Shaping an antibody Fv against a Crateriforma DUF3553 protein

The starting design is an antibody Fv, a heavy and a light variable domain, with no reliably predicted position on its target, a DUF3553 domain-containing protein from Crateriforma. Nothing here is measured; every structure and outcome is computed.

Target sequence: MNSHVAPRHFSVGDRLVDPERPKWGTGVVVRDSSAARSPTVGQRLDVEWEHRGLTTVLTATRNLKPLDA

Starting design: VH: QVQLVQSGAEVKKPGSSVKVSCKASGGTFSDDDFSWVRQAPGQGLEWMGGIIPISGTTNYAQKFQGRVTITADESTSTAYMELSSLRSEDTAVYYCARLSKGGVADVMDVWGKGTTVTVSS VL: QSVLTQPPSVSAAPGQKVTISCSGSSSLGSDFIVSWYQQLPGTAPKLLIYDNNQRASGIPDRFSGSKSGTSATLGITGLQTGDEADYYCGTLLGNGRPSRVFGGGTKLTVL

This is the structural model for those sequences.
């Protein structure tokens, strides 16, 4: 069964976007408060968005993309 | 404060469809995510699916895949859930709920009062 | 097999403490995040606890949540007749599964 893909991993300082929330603009990871590797939630990140401010996201439930890829 | 106002009760025949509305006020509709949850009489809560209105992205529980369609109309701040091929087992109260956007574990922090759908054979 | 398992009912007298359990299946691992909802008779559910142990706005501190391993617990102290309700735990699921799932619910009777 190959239908599950691990969430992309991000580090503090990484720049990213959320394609499902295009009005938020570019995000920067400012904190990672998760335990290492969680199949249920992935990482728990605080992200500062250009047009939304600070949010906490769970990478397992979001399709976040690195900006500099 | 965000409020969710749902459409009124429906009585439907088997084989028909129902479309329930959920109008949001007091927030920025396109910044919120929404879910639909149903509860058959005497039964527990059952998540049906959800939508991210800003992108139109939907996610459906496997049980309802193929029968449920969730949509959103940003201009009226309204989410919709349509369930087709109705059966008597679909008799339930249907709730819409807003998902918390404060970045803390996307949970349903505001609920509509529910819409009773009765499917009579 | 339920992903989250709750006892069908619990009871206690006014003024007492009660706990309601929510056990995750082995497929969730131990780091899933639990929310709790109260459903008073004839009403919509209301969020009580999120992020395992954080009270929602306006929820009195006699409601508490905790989680250890695959088991989560809702605690209610100083029970009141108005606490008589159904209580549901919920969690998020990762890729390839429904995004959200609820336990079967626990009916609290205050005798």
């Amino acid at each position: 069964m190959n239908s599950h893909v691990a969430p992309r991993h991000f580090s503090v300082g990484d720049r990213l976007v959320d394609p499902e929330r295009p009005k938020w603009g570019t995000g920067v990871v400012v904190r990672d408060s998760s335990a290492a590797r969680s199949p249920t939630v992935g990482q728990r990140l605080d992200v500062e968005w250009e047009h939304r401010g600070l949010t906490t996201v769970l990478t397992a439930t979001r399709n976040l993309k690195p900006l500099d890829a | 404060q965000v409020q969710l106002v749902q459409s009124g009760a429906e009585v439907k025949k088997p084989g028909s469809s129902v479309k329930v509305s959920c109008k949001a006020s007091g927030g920025t509709f396109s910044d919120d995510d929404f879910s639909w949850v149903r509860q058959a009489p005497g039964q527990g809560l059952e998540w049906m699916g959800g939508i991210i209105p800003i992108s139109g992205t939907t996610n459906y529980a496997q049980k309802f895949q193929g029968r449920v369609t969730i949509t959103a109309d940003e201009s009226t701040s309204t989410a919709y859930m349509e369930l087709s091929s109705l059966r008597s087992e679909d008799t339930a109260v249907y709730y819409c709920a807003r998902l918390s956007k404060g970045g803390v574990a996307d949970v349903m922090d505001v609920w509509g009062k529910g819409t009773t759908v009765t499917v009579s054979s | 097999q339920s992903v989250l398992t709750q006892p069908p009912s619990v009871s206690a007298a006014p003024g007492q403490k009660v706990t309601i359990s929510c056990s995750g299946s082995s497929s969730l691992g131990s780091d899933f995040i639990v929310s709790w909802y109260q459903q008073l008779p004839g009403t919509a559910p209301k969020l009580l606890i999120y992020d395992n142990n954080q009270r929602a706005s306006g929820i009195p501190d006699r409601f508490s949540g905790s989680k250890s391993g695959t088991s989560a617990t809702l605690g209610i102290t100083g029970l009141q007749t108005g606490d008589e309700a159904d209580y549901y735990c919920g969690t998020l699921l990762g890729n390839g599964r429904p995004s959200r799932v609820f336990g079967g619910g626990t009916k609290l009777t205050v005798l």

Residues are numbered sequentially along each chain, and those marked heavy or light belong to the binder. Each step makes swaps in the current lead, the best design so far.

Step 1 is heavy D33S + light G96T, and predicted binding is reduced. The swaps remove a negative charge from CDR-H1 and replace a flexible CDR-L3 glycine with a branched residue. Neither design can be placed reliably, so contacts cannot explain the loss.

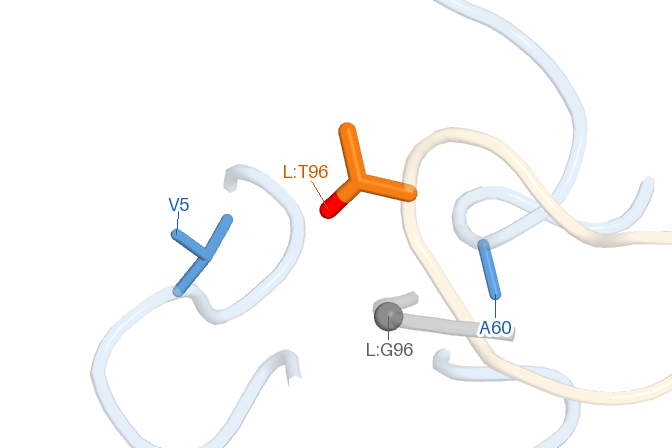
Light G96T near target Val5 and Ala60, with the old binder laid onto the new pose and, as in all close-ups, the old side chain gray, the new one orange and target residues blue. Throughout, dashed lines are the polar contacts of just the one model drawn; only those that persist from model to model count as bonds in the text.

In step 2, heavy T57W + light D31E lowers predicted binding. CDR-H2 receives a bulky ring, and an acidic side chain in CDR-L1 grows by one carbon. The placement stays uncertain, leaving the cause unknown.

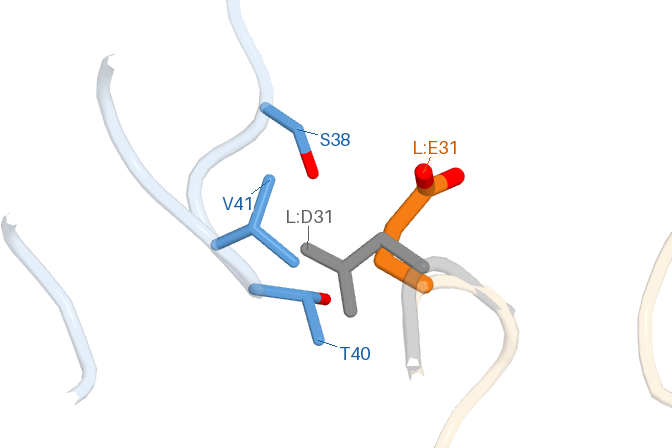
Light D31E near target Ser38, Thr40 and Val41, with the old binder laid onto the new pose.

In the step 3 variant, heavy S55I + light F32L, the modelled hold on the target is weaker. A small polar side chain and an aromatic one both become aliphatic, again with no dependable contacts to interpret. The starting design remains the current lead.

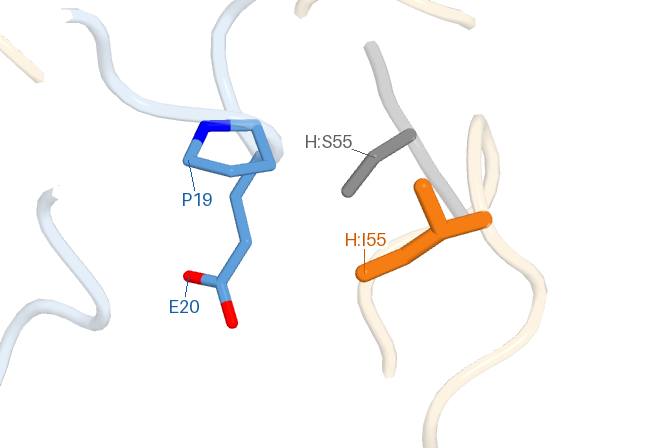
Heavy S55I with target Pro19 and Glu20.

Step 4, heavy K101N + G102N, gives a gain in predicted affinity. The Fv now has a defined position, with CDR-H3 against a target strand. Heavy Asn101 rests on target Trp24 and Thr55, forms a backbone-to-backbone hydrogen bond with Thr56, and hydrogen bonds to Arg62. Heavy Asn102 hydrogen bonds to target Arg52. Removing a lysine near these arginines plausibly relieves repulsion, while the neutral amides can accept hydrogen bonds. The swaps share the credit, and both are carried forward.

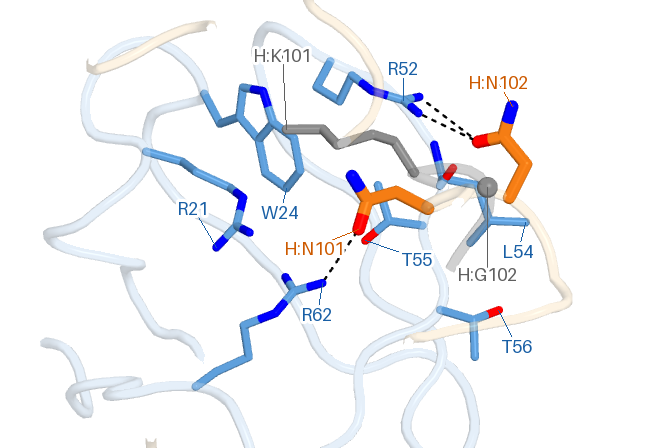
Heavy K101N + G102N with target Trp24, Arg52, Thr55, Thr56 and Arg62.

With this lead as the baseline, step 5, heavy D32Y + light F32G, sharply lowers expected affinity. Heavy Asp32 only grazes target Arg52, as light Phe32 does target Val41, yet the variant has no settled position. Such slight contacts do not explain so large a loss, though charge or loop shape may matter. Both swaps are dropped.

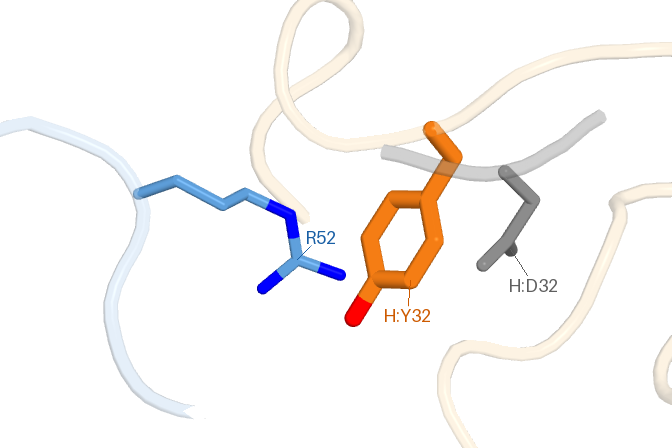
Heavy D32Y with target Arg52.

Step 6, heavy D31N + A105S, sends computed affinity far down. In the current lead, heavy Asp31 lies against target Arg52, making a salt bridge and a backbone hydrogen bond, while heavy Ala105 sits against target Thr56 and Val57. The variant cannot be placed reliably and is discarded. Asparagine lacks the charge for a salt bridge and serine adds a hydroxyl at a packing site, so either could be responsible.

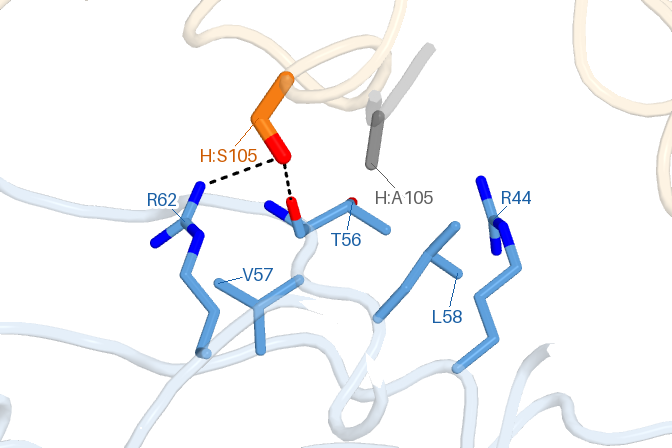
Heavy A105S with target Arg44, Thr56, Val57, Leu58 and Arg62.

Predicted binding after step 7, heavy D31G + D33P, is greatly reduced. These aspartates form salt bridges with target Arg52 and Arg21, respectively, and the variant has no clear position on the target. Besides removing two charges, glycine and proline may disturb the backbone of CDR-H1. The step 4 design stays the lead.

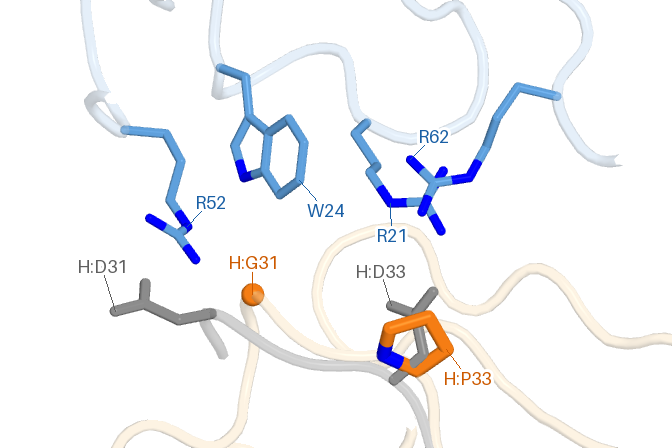
Heavy D31G + D33P laid onto the earlier design's pose, with target Arg21, Trp24, Arg52 and Arg62.

In step 8, heavy I54D + V104I greatly raises predicted binding. Heavy Ile54 lies against target Arg21 and Lys23; the aspartate keeps these contacts, adds target Pro22 and hydrogen bonds to the Lys23 backbone. An acid probably suits this basic patch better than a hydrocarbon does. Heavy Val104 merely brushes target Arg44, whereas the longer isoleucine packs against both Arg44 and Thr56.

The Fv also shifts. Heavy Ser55 meets target Glu20, light Asp31 meets target Pro39, and heavy Glu74, in the framework, forms a salt bridge with target Lys23. In exchange, heavy Asp31 loses its salt bridge and hydrogen bond to target Arg52, and heavy Asn101 leaves target Thr55. The gain cannot be assigned to one swap, and both enter the current lead.

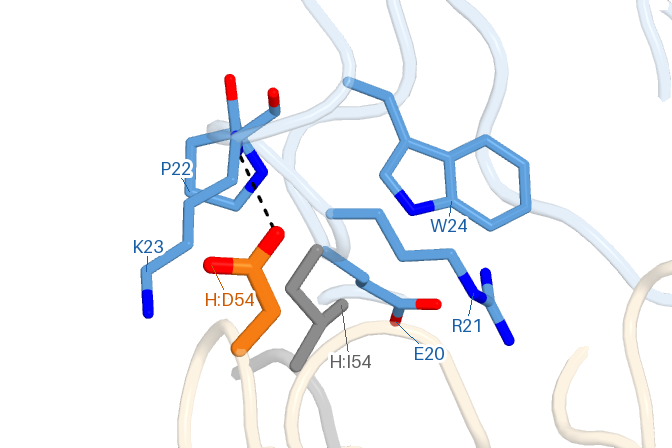
Heavy I54D with target Glu20, Arg21, Pro22, Lys23 and Trp24.

In the step 9 variant, light G29S + F32W, the modelled hold is much weaker. The backbone of light Gly29 hydrogen bonds to target Thr40, and light Phe32 skims target Thr40 and Val41; neither replacement keeps a stable contact. Light Asp31 gains packing against target Val41 but loses Pro39 and its bond to the Thr40 backbone. The larger side chains may distort the fit of CDR-L1, and they are not kept.

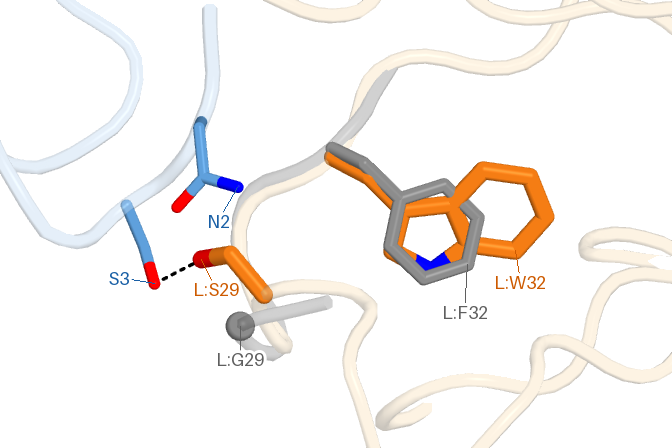
Light G29S + F32W near target Asn2 and Ser3, with the old binder laid onto the new pose.

Step 10, heavy D31Y + D54R, brings a large loss of predicted affinity. In the current lead, heavy Asp31 touches target Arg52 and heavy Asp54 sits against target Arg21, Pro22 and Lys23. The variant has no dependable placement and is set aside. Removing two acids and introducing an arginine among basic residues probably trades attraction for repulsion.

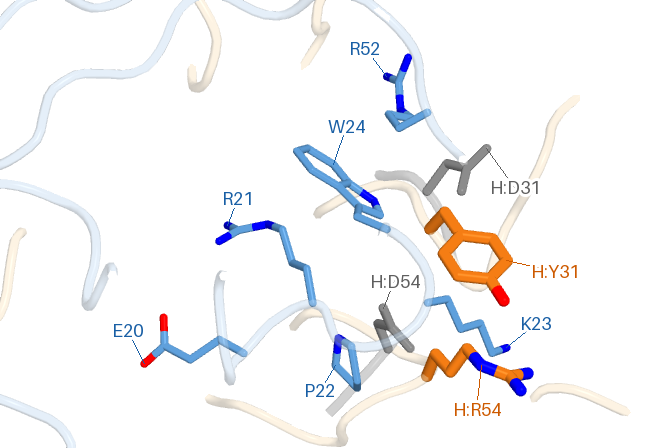
Heavy D31Y + D54R laid onto the earlier design's pose, with target Arg21, Pro22, Lys23 and Arg52.

Against the current lead, step 11, heavy S55N + light D51S, greatly lowers expected affinity. Heavy Asn55 still touches target Glu20 but lacks the serine's hydrogen bond to its backbone. Light Ser51, in CDR-L2, offers target Arg44 a hydrogen bond in place of a salt bridge. Heavy Asp31 regains its bonds to target Arg52, apparently too little compensation, and the lead is unchanged.

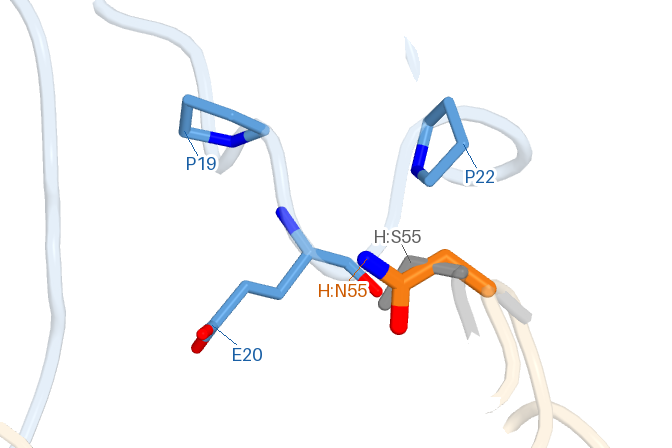
Heavy S55N with target Pro19, Glu20 and Pro22.

For step 12, heavy I52D + D106Y, computed affinity is far down. Heavy Ile52 packs against target Glu20 and Arg21, and heavy Asp106 forms a salt bridge with target Arg62. The variant loses its defined position and is dropped. The new aspartate may be repelled by target Glu20, and tyrosine cannot replace the lost charge pair.

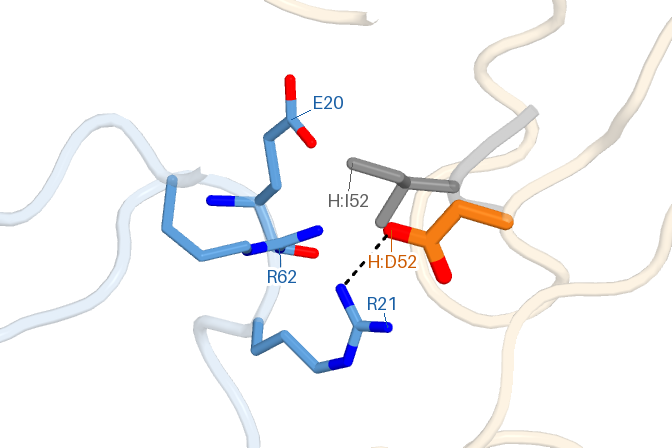
Heavy I52D with target Glu20, Arg21 and Arg62.

Predicted binding after step 13, heavy I52V + light L92V, is improved. Heavy Val52 keeps the contact with target Arg21 but gives up Glu20, while light Val92 rests on target Thr61 as the leucine does. Heavy Ser55 gains a backbone-to-backbone bond with target Glu20, and heavy Asp31 recovers its salt bridge and hydrogen bond to target Arg52, although heavy Ile104 leaves target Thr56. Trimming the two hydrophobic side chains may let nearby polar groups settle closer. Both swaps join the current lead.

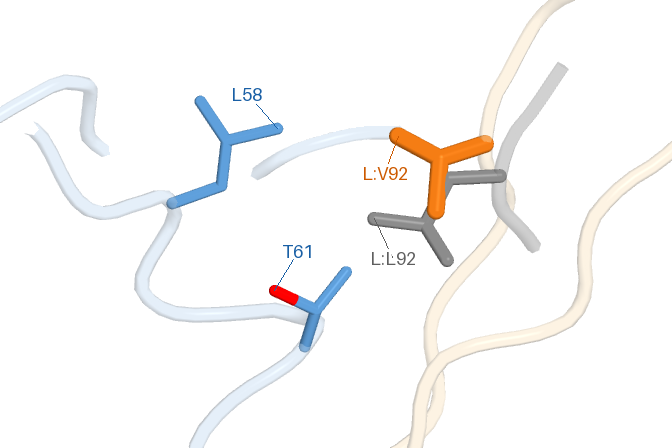
Light L92V with target Leu58 and Thr61.

In step 14, heavy N101E + G103Y keeps predicted binding about steady. Heavy Glu101 touches target Trp24 and turns the hydrogen bond with Arg62 into a salt bridge, but loses the backbone pairing with Thr56. Heavy Tyr103 finds no lasting contact where glycine grazes target Arg44 and Thr56. Contacts lost elsewhere, including heavy Asp106 with target Thr61, may help cancel the added attraction. Neither swap is kept.

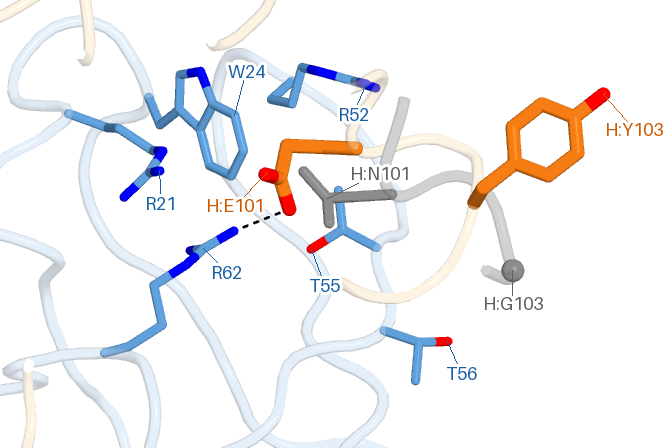
Heavy N101E + G103Y with target Trp24, Arg52, Thr56 and Arg62.

In the step 15 variant, heavy L99A + light R100H, the modelled hold is essentially unchanged. Neither position makes a stable target contact before or after, which may explain the tolerance. Elsewhere, light Arg97 gains a salt bridge with target Glu20, while CDR-L1 loses hydrogen bonds to target Thr40 and Val41. The current lead stands.

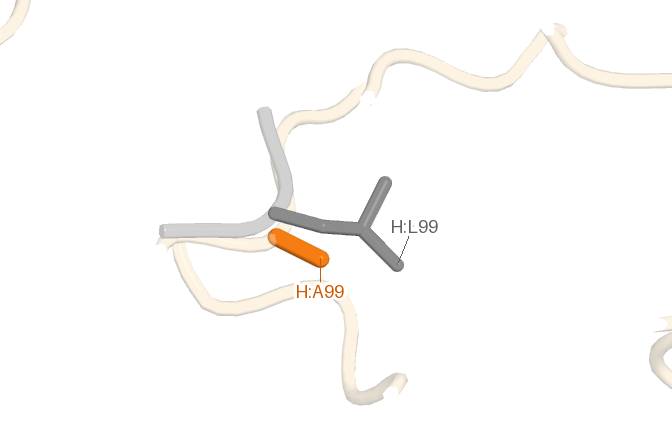
Heavy L99A, with no target residue near enough to be drawn.

The best design overall comes from step 13 and carries heavy I52V + I54D + K101N + G102N + V104I with light L92V. It is predicted to bind far better than the start, through a confidently modelled interface.

Final design: VH: QVQLVQSGAEVKKPGSSVKVSCKASGGTFSDDDFSWVRQAPGQGLEWMGGIVPDSGTTNYAQKFQGRVTITADESTSTAYMELSSLRSEDTAVYYCARLSNNGIADVMDVWGKGTTVTVSS VL: QSVLTQPPSVSAAPGQKVTISCSGSSSLGSDFIVSWYQQLPGTAPKLLIYDNNQRASGIPDRFSGSKSGTSATLGITGLQTGDEADYYCGTVLGNGRPSRVFGGGTKLTVL

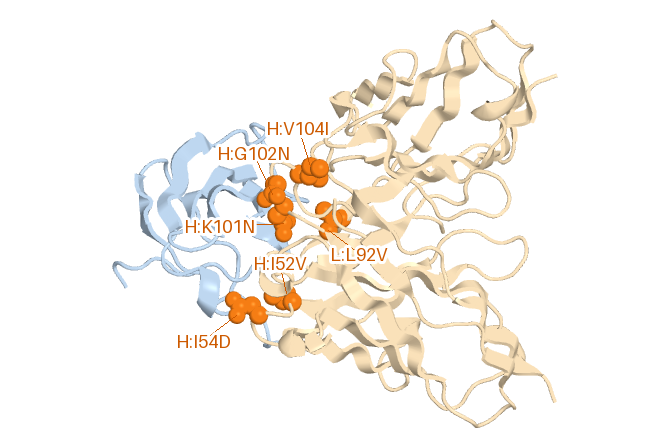
The whole final complex, with the target pale blue, the binder pale orange and side chains that differ from the start as orange spheres.

The predictions favor a binder that meets this target's basic residues with acids: heavy Asp31 at target Arg52, heavy Asp33 at target Arg21, heavy Asp54 and Glu74 at target Lys23, and light Asp51 at target Arg44. In CDR-H3 they favor hydrogen-bonding asparagines at heavy 101 and 102, with glutamate at 101 tolerated in the one pairing tried.

Compact side chains suit the rest of the modelled interface: heavy Val52 at target Arg21, heavy Ser55 at target Glu20, heavy Ala105 at target Thr56 and Leu58, and heavy Asp106 and light Val92 at target Thr61. Light Gly29, Asp31, Phe32 and Ile33 hold the target loop from Ser38 to Val41, while light Asn95 and Gly96 pair with the backbone of target Ala60.

Because every swap comes with a partner, lessons about single positions remain inferences. Taken together, the predictions argue against stripping acids that face target arginines, placing a positive charge at heavy 54 or 101, putting an acid at heavy 52, or reshaping CDR-L1 around light Gly29 and Phe32.